The starting design is a 63-residue helical minibinder set against a bacterial phosphoglycolate phosphatase.

Target sequence: MKEKKLVIFDFDGVIYNSEPLHFKSFNFALKSLELVITKEVYYETYCAYDDEGFFKNFLKDNEINHDDEFIGDLIKEKHSFFDENFDTETSMYHGSIGLIKELSKAYILGIGSGARREEIVRVLKREDLLSYFEEIVSSDETSYPKPNPETYILLLDRINETYQINPDECVVIEDTTKGVDAAKDAGMKCIGITNSVDRKFLNNADKVVDDYSEITIESLNNI

Starting binder: MKISQRLRDAMRRGGFDDRDIAKVEAQLERNRQILRARGFSPAETAARLARQQRRWEKMYDPR

The two are predicted to dock like this:
Amino acid sequence: MKEKKLVIFDFDGVIYNSEPLHFKSFNFALKSLELVITKEVYYETYCAYDDEGFFKNFLKDNEINHDDEFIGDLIKEKHSFFDENFDTETSMYHGSIGLIKELSKAYILGIGSGARREEIVRVLKREDLLSYFEEIVSSDETSYPKPNPETYILLLDRINETYQINPDECVVIEDTTKGVDAAKDAGMKCIGITNSVDRKFLNNADKVVDDYSEITIESLNNI
Amino acid sequence: MKISQRLRDAMRRGGFDDRDIAKVEAQLERNRQILRARGFSPAETAARLARQQRRWEKMYDPR
Repeated sequence: MKEKKLVIFDFDGVIYNSEPLHFKSFNFALKSLELVITKEVYYETYCAYDDEGFFKNFLKDNEINHDDEFIGDLIKEKHSFFDENFDTETSMYHGSIGLIKELSKAYILGIGSGARREEIVRVLKREDLLSYFEEIVSSDETSYPKPNPETYILLLDRINETYQINPDECVVIEDTTKGVDAAKDAGMKCIGITNSVDRKFLNNADKVVDDYSEITIESLNNI
Repeated sequence: MKISQRLRDAMRRGGFDDRDIAKVEAQLERNRQILRARGFSPAETAARLARQQRRWEKMYDPR
């Protein structure tokens, strides 16, 4: 059993979730039509669409006539609300803040993400979390997305300009099949969290959890 | 532990205030203690922390 030294967080689906704000922003735009979409219907049917796809399919499904200009106006209204509320309304995953703070007492922390650096830093600065992390690797710095291990390899290379940490002393916390595969291909241990996909799609991970309280110093050292 | 002037200036450009600087200084001191506990000499510890601060300049100044 090897003592762990570095914990690496994915950003989207592990720390940060913008879907609640997208949902609110779509409802804001639909208000002018006196329409409302419920959380259940949004997440079941529509959350996979981009903004244009959402409005086109939602209006079609509700038998509302529209043209490209009408859709464009709805998108503009949605974007205005989203941008206005980004800094105050974007959601952290329940328990992620507490986990970051607790693990920082025992581990070096990093972020490996397909998001842009500006977005990651903006959220972490807002939440007063940036100083808990030693390194961030973002899409701005990588050539190949997950499941390519580049993100995690580069992050460890940068950490090792300061420290001497082996890949098997690293644990990645991930929410997707592609992210788990990237971590394992980097030679690291991985905990999958069921925020985005069913447990069966995370089965390449060394451990799968449903809740952040299951991630402890003991559990990290046993994998 | 005091951060370098370069990192302080980068943090100011990134919109970080004195409270943020104090947190990074606490982080840097904790890292110094970790490196010393792992057996790095004072000189090697200083060199590694200097490199770490150089990487942090980009993290705190997104330009």

The binder's first helix and the loop after it meet target Lys125. Its second helix runs from target Asp128 to Tyr163, and its third lies across nonpolar Leu130 and Ile136 and acidic Glu134, Glu135 and Glu161. Throughout, residues numbered above 100 belong to the target.

All structures here are computer predictions, and each outcome is calculated from the modelled interface rather than measured. Each mutant is built on and compared with the reference, the best design so far.

## Mutant 1: F16Y

Binder Phe16, in the first loop, rests against target Lys125 and Leu130. What does adding a hydroxyl do?

Predicted affinity falls, so Phe16 stays. Tyrosine touches the same two residues but gains no hydrogen bond, so its hydroxyl may be shedding water without compensation.

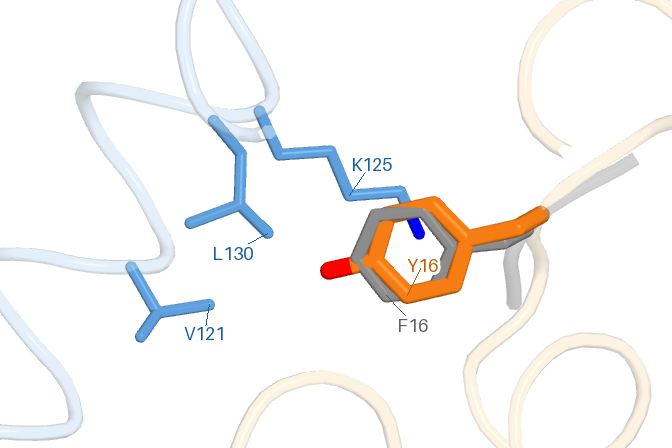
F16Y, with the old side chain in gray, the new one in orange, and target Val121, Lys125 and Leu130 in blue. Each close-up shows one of several predicted models, with close polar atoms joined by dashes; the description keeps to bonds found in a majority of the models.

## Mutant 2: G14P

In helix 1, binder Gly14 hydrogen-bonds through its backbone to target Lys125. How does a rigid proline fare here?

It performs about the same in silico and is not kept. Pro14 preserves the bond and adds contact with Lys125, apparently to little effect.

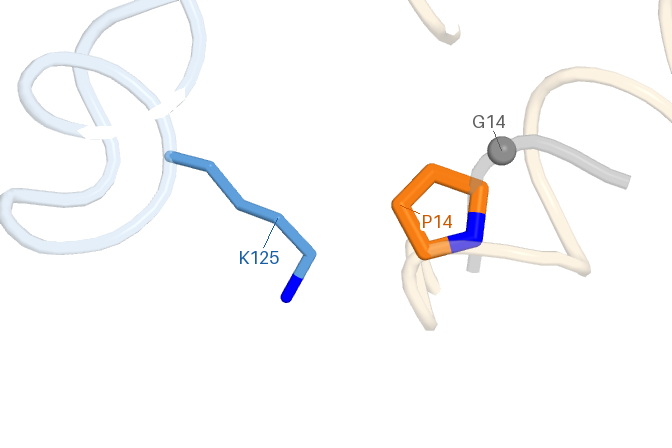
G14P beside target Lys125.

## Mutant 3: M59Y

Binder Met59, in helix 3, lies on target Leu130 and Ile136. What happens with tyrosine in its place?

Predicted affinity rises sharply, and this mutant becomes the reference. Tyr59 contacts target Arg117, Glu135 and Ile136, and hydrogen-bonds to Glu135, Arg158 and the Ile136 backbone. A broad ring with a polar tip probably suits this mixed surface better than methionine does.

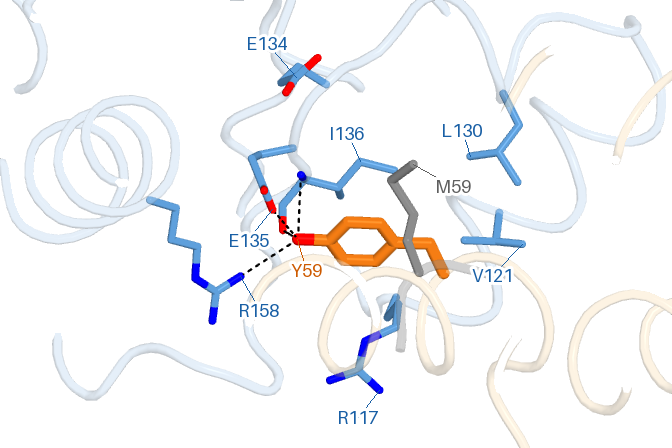
M59Y among target Arg117, Leu130, Glu135, Ile136 and Arg158.

## Mutant 4: K58R and Y59M

In helix 3, binder Lys58 touches target Arg117, while Tyr59 bonds to Glu135, Ile136 and Arg158. What if they become arginine and methionine?

The pair underperforms badly in silico and is dropped. Arg58 forms a salt bridge with target Glu141 but sits near the positive Arg117 and Arg158, and Met59 lacks tyrosine's hydrogen bonds. Undoing M59Y likely explains much of the loss, though repulsion may contribute.

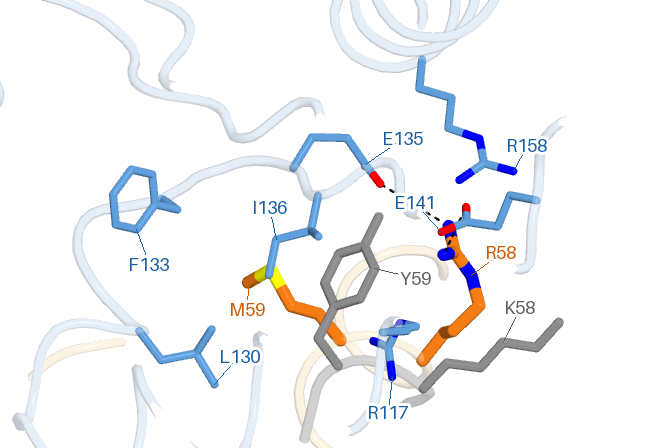
K58R and Y59M near target Arg117, Ile136, Glu141 and Arg158.

## Mutant 5: F16I

The ring of binder Phe16 covers target Lys125 and Leu130. How does isoleucine, nonpolar but branched, compare?

The mutant is less likely to bind, by the model, and Phe16 remains. Ile16 only grazes Lys125 and loses Leu130, suggesting that it lacks the ring's reach.

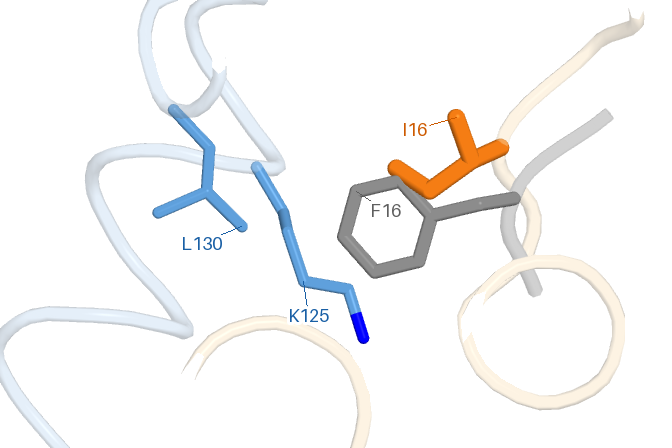
F16I beside target Lys125 and Leu130.

## Mutant 6: K23R

In the reference, binder Lys23 on helix 2 leans against target Ser131. Does the choice of positive side chain matter?

Predicted affinity hardly moves, so the reference stands. Arg23 keeps that contact and adds a salt bridge to target Asp128, a pairing that may be worth little in competition with water.

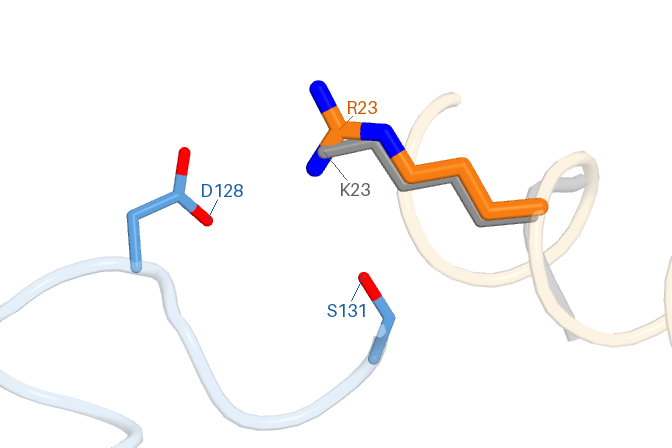
K23R with target Asp128 and Ser131.

## Mutant 7: R55K

Binder Arg55, in helix 3, forms a salt bridge with target Glu135 and lies against Arg158 despite their like charges. What does lysine do here?

Predicted affinity falls steeply, and Arg55 is retained. The model cannot place the mutant reliably, so there are no new contacts to interpret. Since the charge is unchanged, arginine's length or its flat, hydrogen-bonding tip probably matters.

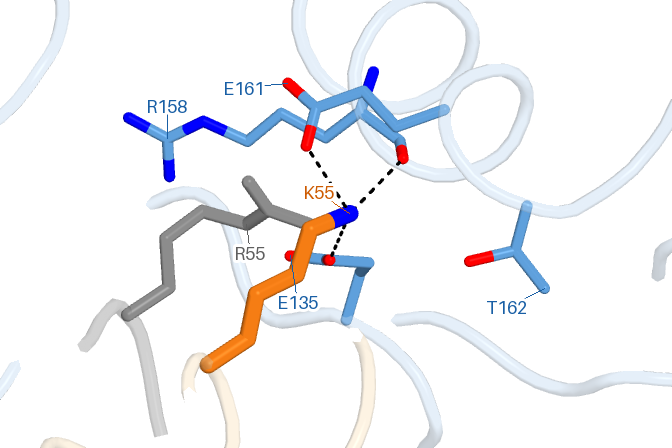
R55K near target Glu135, Arg158, Glu161 and Thr162.

## Mutant 8: R48N

Earlier in helix 3, binder Arg48 hydrogen-bonds to the backbone of target Glu161. What follows from a shorter, neutral asparagine?

By the model, binding becomes far less likely, and the mutation is discarded. No dependable binding arrangement emerges. Asparagine may fall short of the target backbone, and it also tends to be less comfortable in a helix.

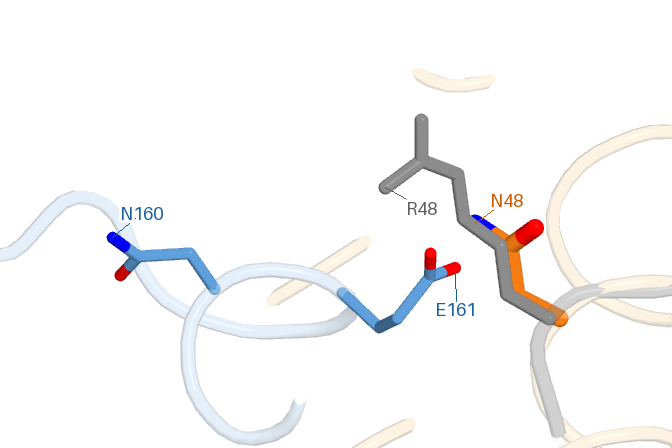
R48N laid onto the reference pose, near target Asn160 and Glu161.

## Mutant 9: K23P

Binder Lys23 touches target Ser131 from within helix 2. What is the effect of proline at this position?

The mutant underperforms by a wide margin in silico and is set aside. Its position on the target is uncertain. Proline lacks the backbone NH that helical hydrogen bonding needs, so a disrupted helix is a plausible cause.

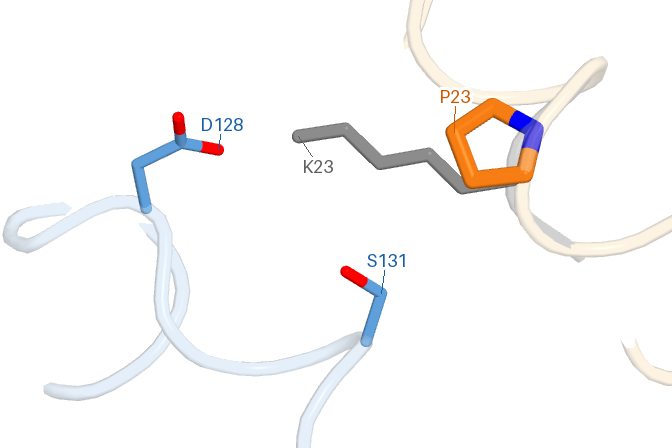
K23P laid onto the reference pose, beside target Asp128 and Ser131.

## Mutant 10: Q27K

Binder Gln27, in helix 2, hydrogen-bonds to target Glu134. How does a longer, positive lysine fare?

It outperforms the reference in silico and is carried forward. Lys27 lies along target Ser131 and Glu134 and bonds to the backbones of Ser131 and Phe133. Its ammonium group likely suits these carbonyl oxygens and the acidic surroundings.

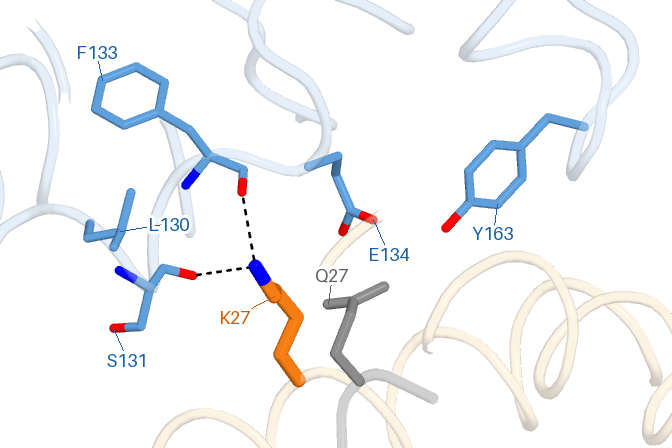
Q27K with target Ser131, Phe133 and Glu134.

## Mutant 11: N31Y

One turn further along, binder Asn31 hydrogen-bonds to target Glu134 and Tyr163. What does an aromatic side chain change?

Predicted affinity falls, leaving Asn31 in place. Tyr31 still bonds to Glu134 and presses against Glu134, Thr162 and Tyr163, but the bond to Tyr163 disappears, as does binder Lys23's salt bridge to Asp128. The bulky ring may shift how the helix sits.

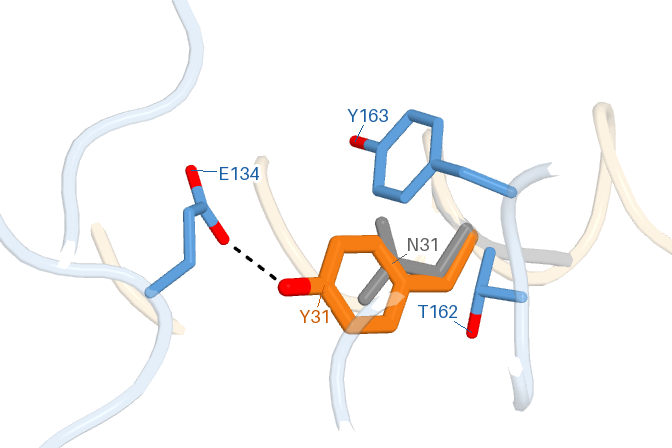
N31Y near target Glu134, Thr162 and Tyr163, with the old binder laid onto the new pose.

## Mutant 12: Q52G and Y59I

In helix 3, binder Gln52 bonds to target Glu134, while Tyr59 touches Arg117 and bonds to Glu135 and Ile136. What happens with glycine and isoleucine, respectively?

The result is roughly a tie in silico, and neither mutation is kept. Gly52 only brushes target Thr162, and Ile59 rests on Leu130 and Glu135 without tyrosine's hydrogen bonds. New bonds from binder Gly15 and Arg48 might compensate, but the contacts do not clearly explain the tie.

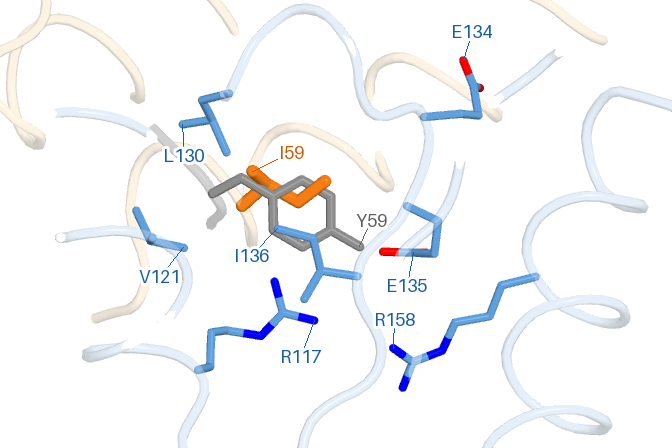
Y59I among target Arg117, Leu130, Glu135 and Ile136.

## Mutant 13: K23R

With Lys27 present, binder Lys23 forms a salt bridge to target Asp128. How does arginine compare in this setting?

Predicted affinity is again essentially level, and Lys23 stays. Arg23 holds the bridge and touches target Ser131, so either positive residue seems adequate.

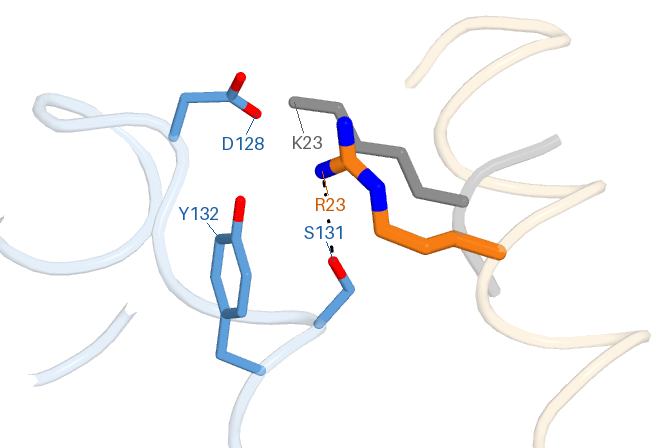
K23R beside target Asp128, Ser131 and Tyr132.

## Mutant 14: I34V and Q52K

Binder Ile34 in helix 2 touches target Tyr163, and Gln52 in helix 3 bonds to Glu134. What comes of trimming the first and giving the second a positive charge?

This mutant is more likely to bind, by the model, and becomes the reference. Val34 contacts target Thr162 and Tyr163, while Lys52 forms salt bridges with Glu134 and Glu135. Charge pairing is a plausible reason, but neither mutation is tested alone, so the gain belongs to the pair.

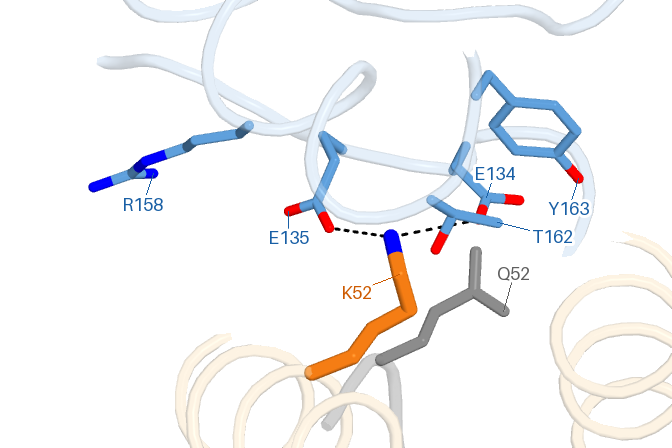
Q52K with target Glu134, Glu135 and Arg158.

## Mutant 15: R38P

Late in helix 2, binder Arg38 lies against target Thr162 and Gln164, hydrogen-bonding to Gln164 and the Thr162 backbone. What does proline do here?

There is a large fall in predicted affinity, so Arg38 remains. Pro38 touches target Thr162 and Tyr163 but makes neither bond. Their loss, perhaps with distortion of the helix, likely accounts for the result.

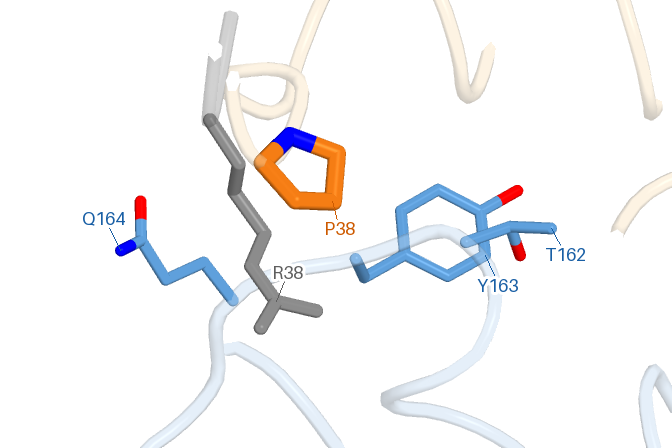
R38P near target Thr162, Tyr163 and Gln164, with the old binder laid onto the new pose.

## Mutant 16: R30I

Binder Arg30, in helix 2, has no consistent partner on the target. Does a nonpolar isoleucine make a difference?

The model finds binding about as likely as before, and the reference is unchanged. Ile30 scarcely reaches target Tyr163, suggesting a peripheral position.

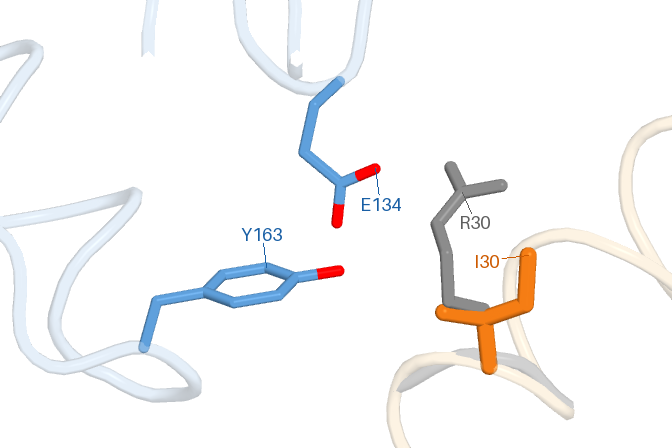
R30I near target Glu134 and Tyr163.

## The design and its interface

The best design overall is mutant 14, which carries Q27K, I34V, Q52K and M59Y. It far outperforms the starting design in silico, and its interface is predicted with confidence.

Final binder: MKISQRLRDAMRRGGFDDRDIAKVEAKLERNRQVLRARGFSPAETAARLARKQRRWEKYYDPR

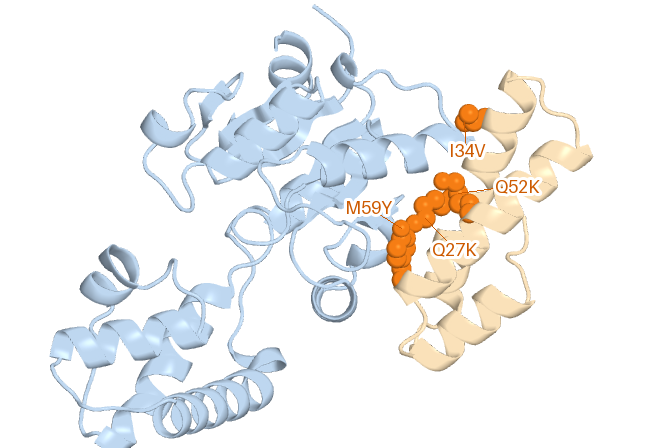
The whole final complex, with the target in pale blue, the binder in pale orange and the side chains that differ from the start as orange spheres.

The predictions favor long, positive side chains facing this target's acidic residues and backbone carbonyls. On the binder, that means arginine at 55 for target Glu135 and Glu161, arginines at 38 and 48 for the Thr162 and Glu161 backbones, and lysine at 27 for the Ser131 and Phe133 backbones. Lysine at 52, facing Glu134 and Glu135, is favored in combination with valine at 34. Position 23 accepts lysine or arginine, and position 30 arginine or isoleucine.

They also favor phenylalanine at 16, over target Lys125 and Leu130, and tyrosine rather than methionine at 59, although isoleucine there holds level alongside Q52G. Position 31 does better with small, polar asparagine than with tyrosine. By the model, the changes to avoid are proline at helical positions 23 and 38, shorter replacements for Arg48 or Arg55, and tyrosine or isoleucine in place of Phe16.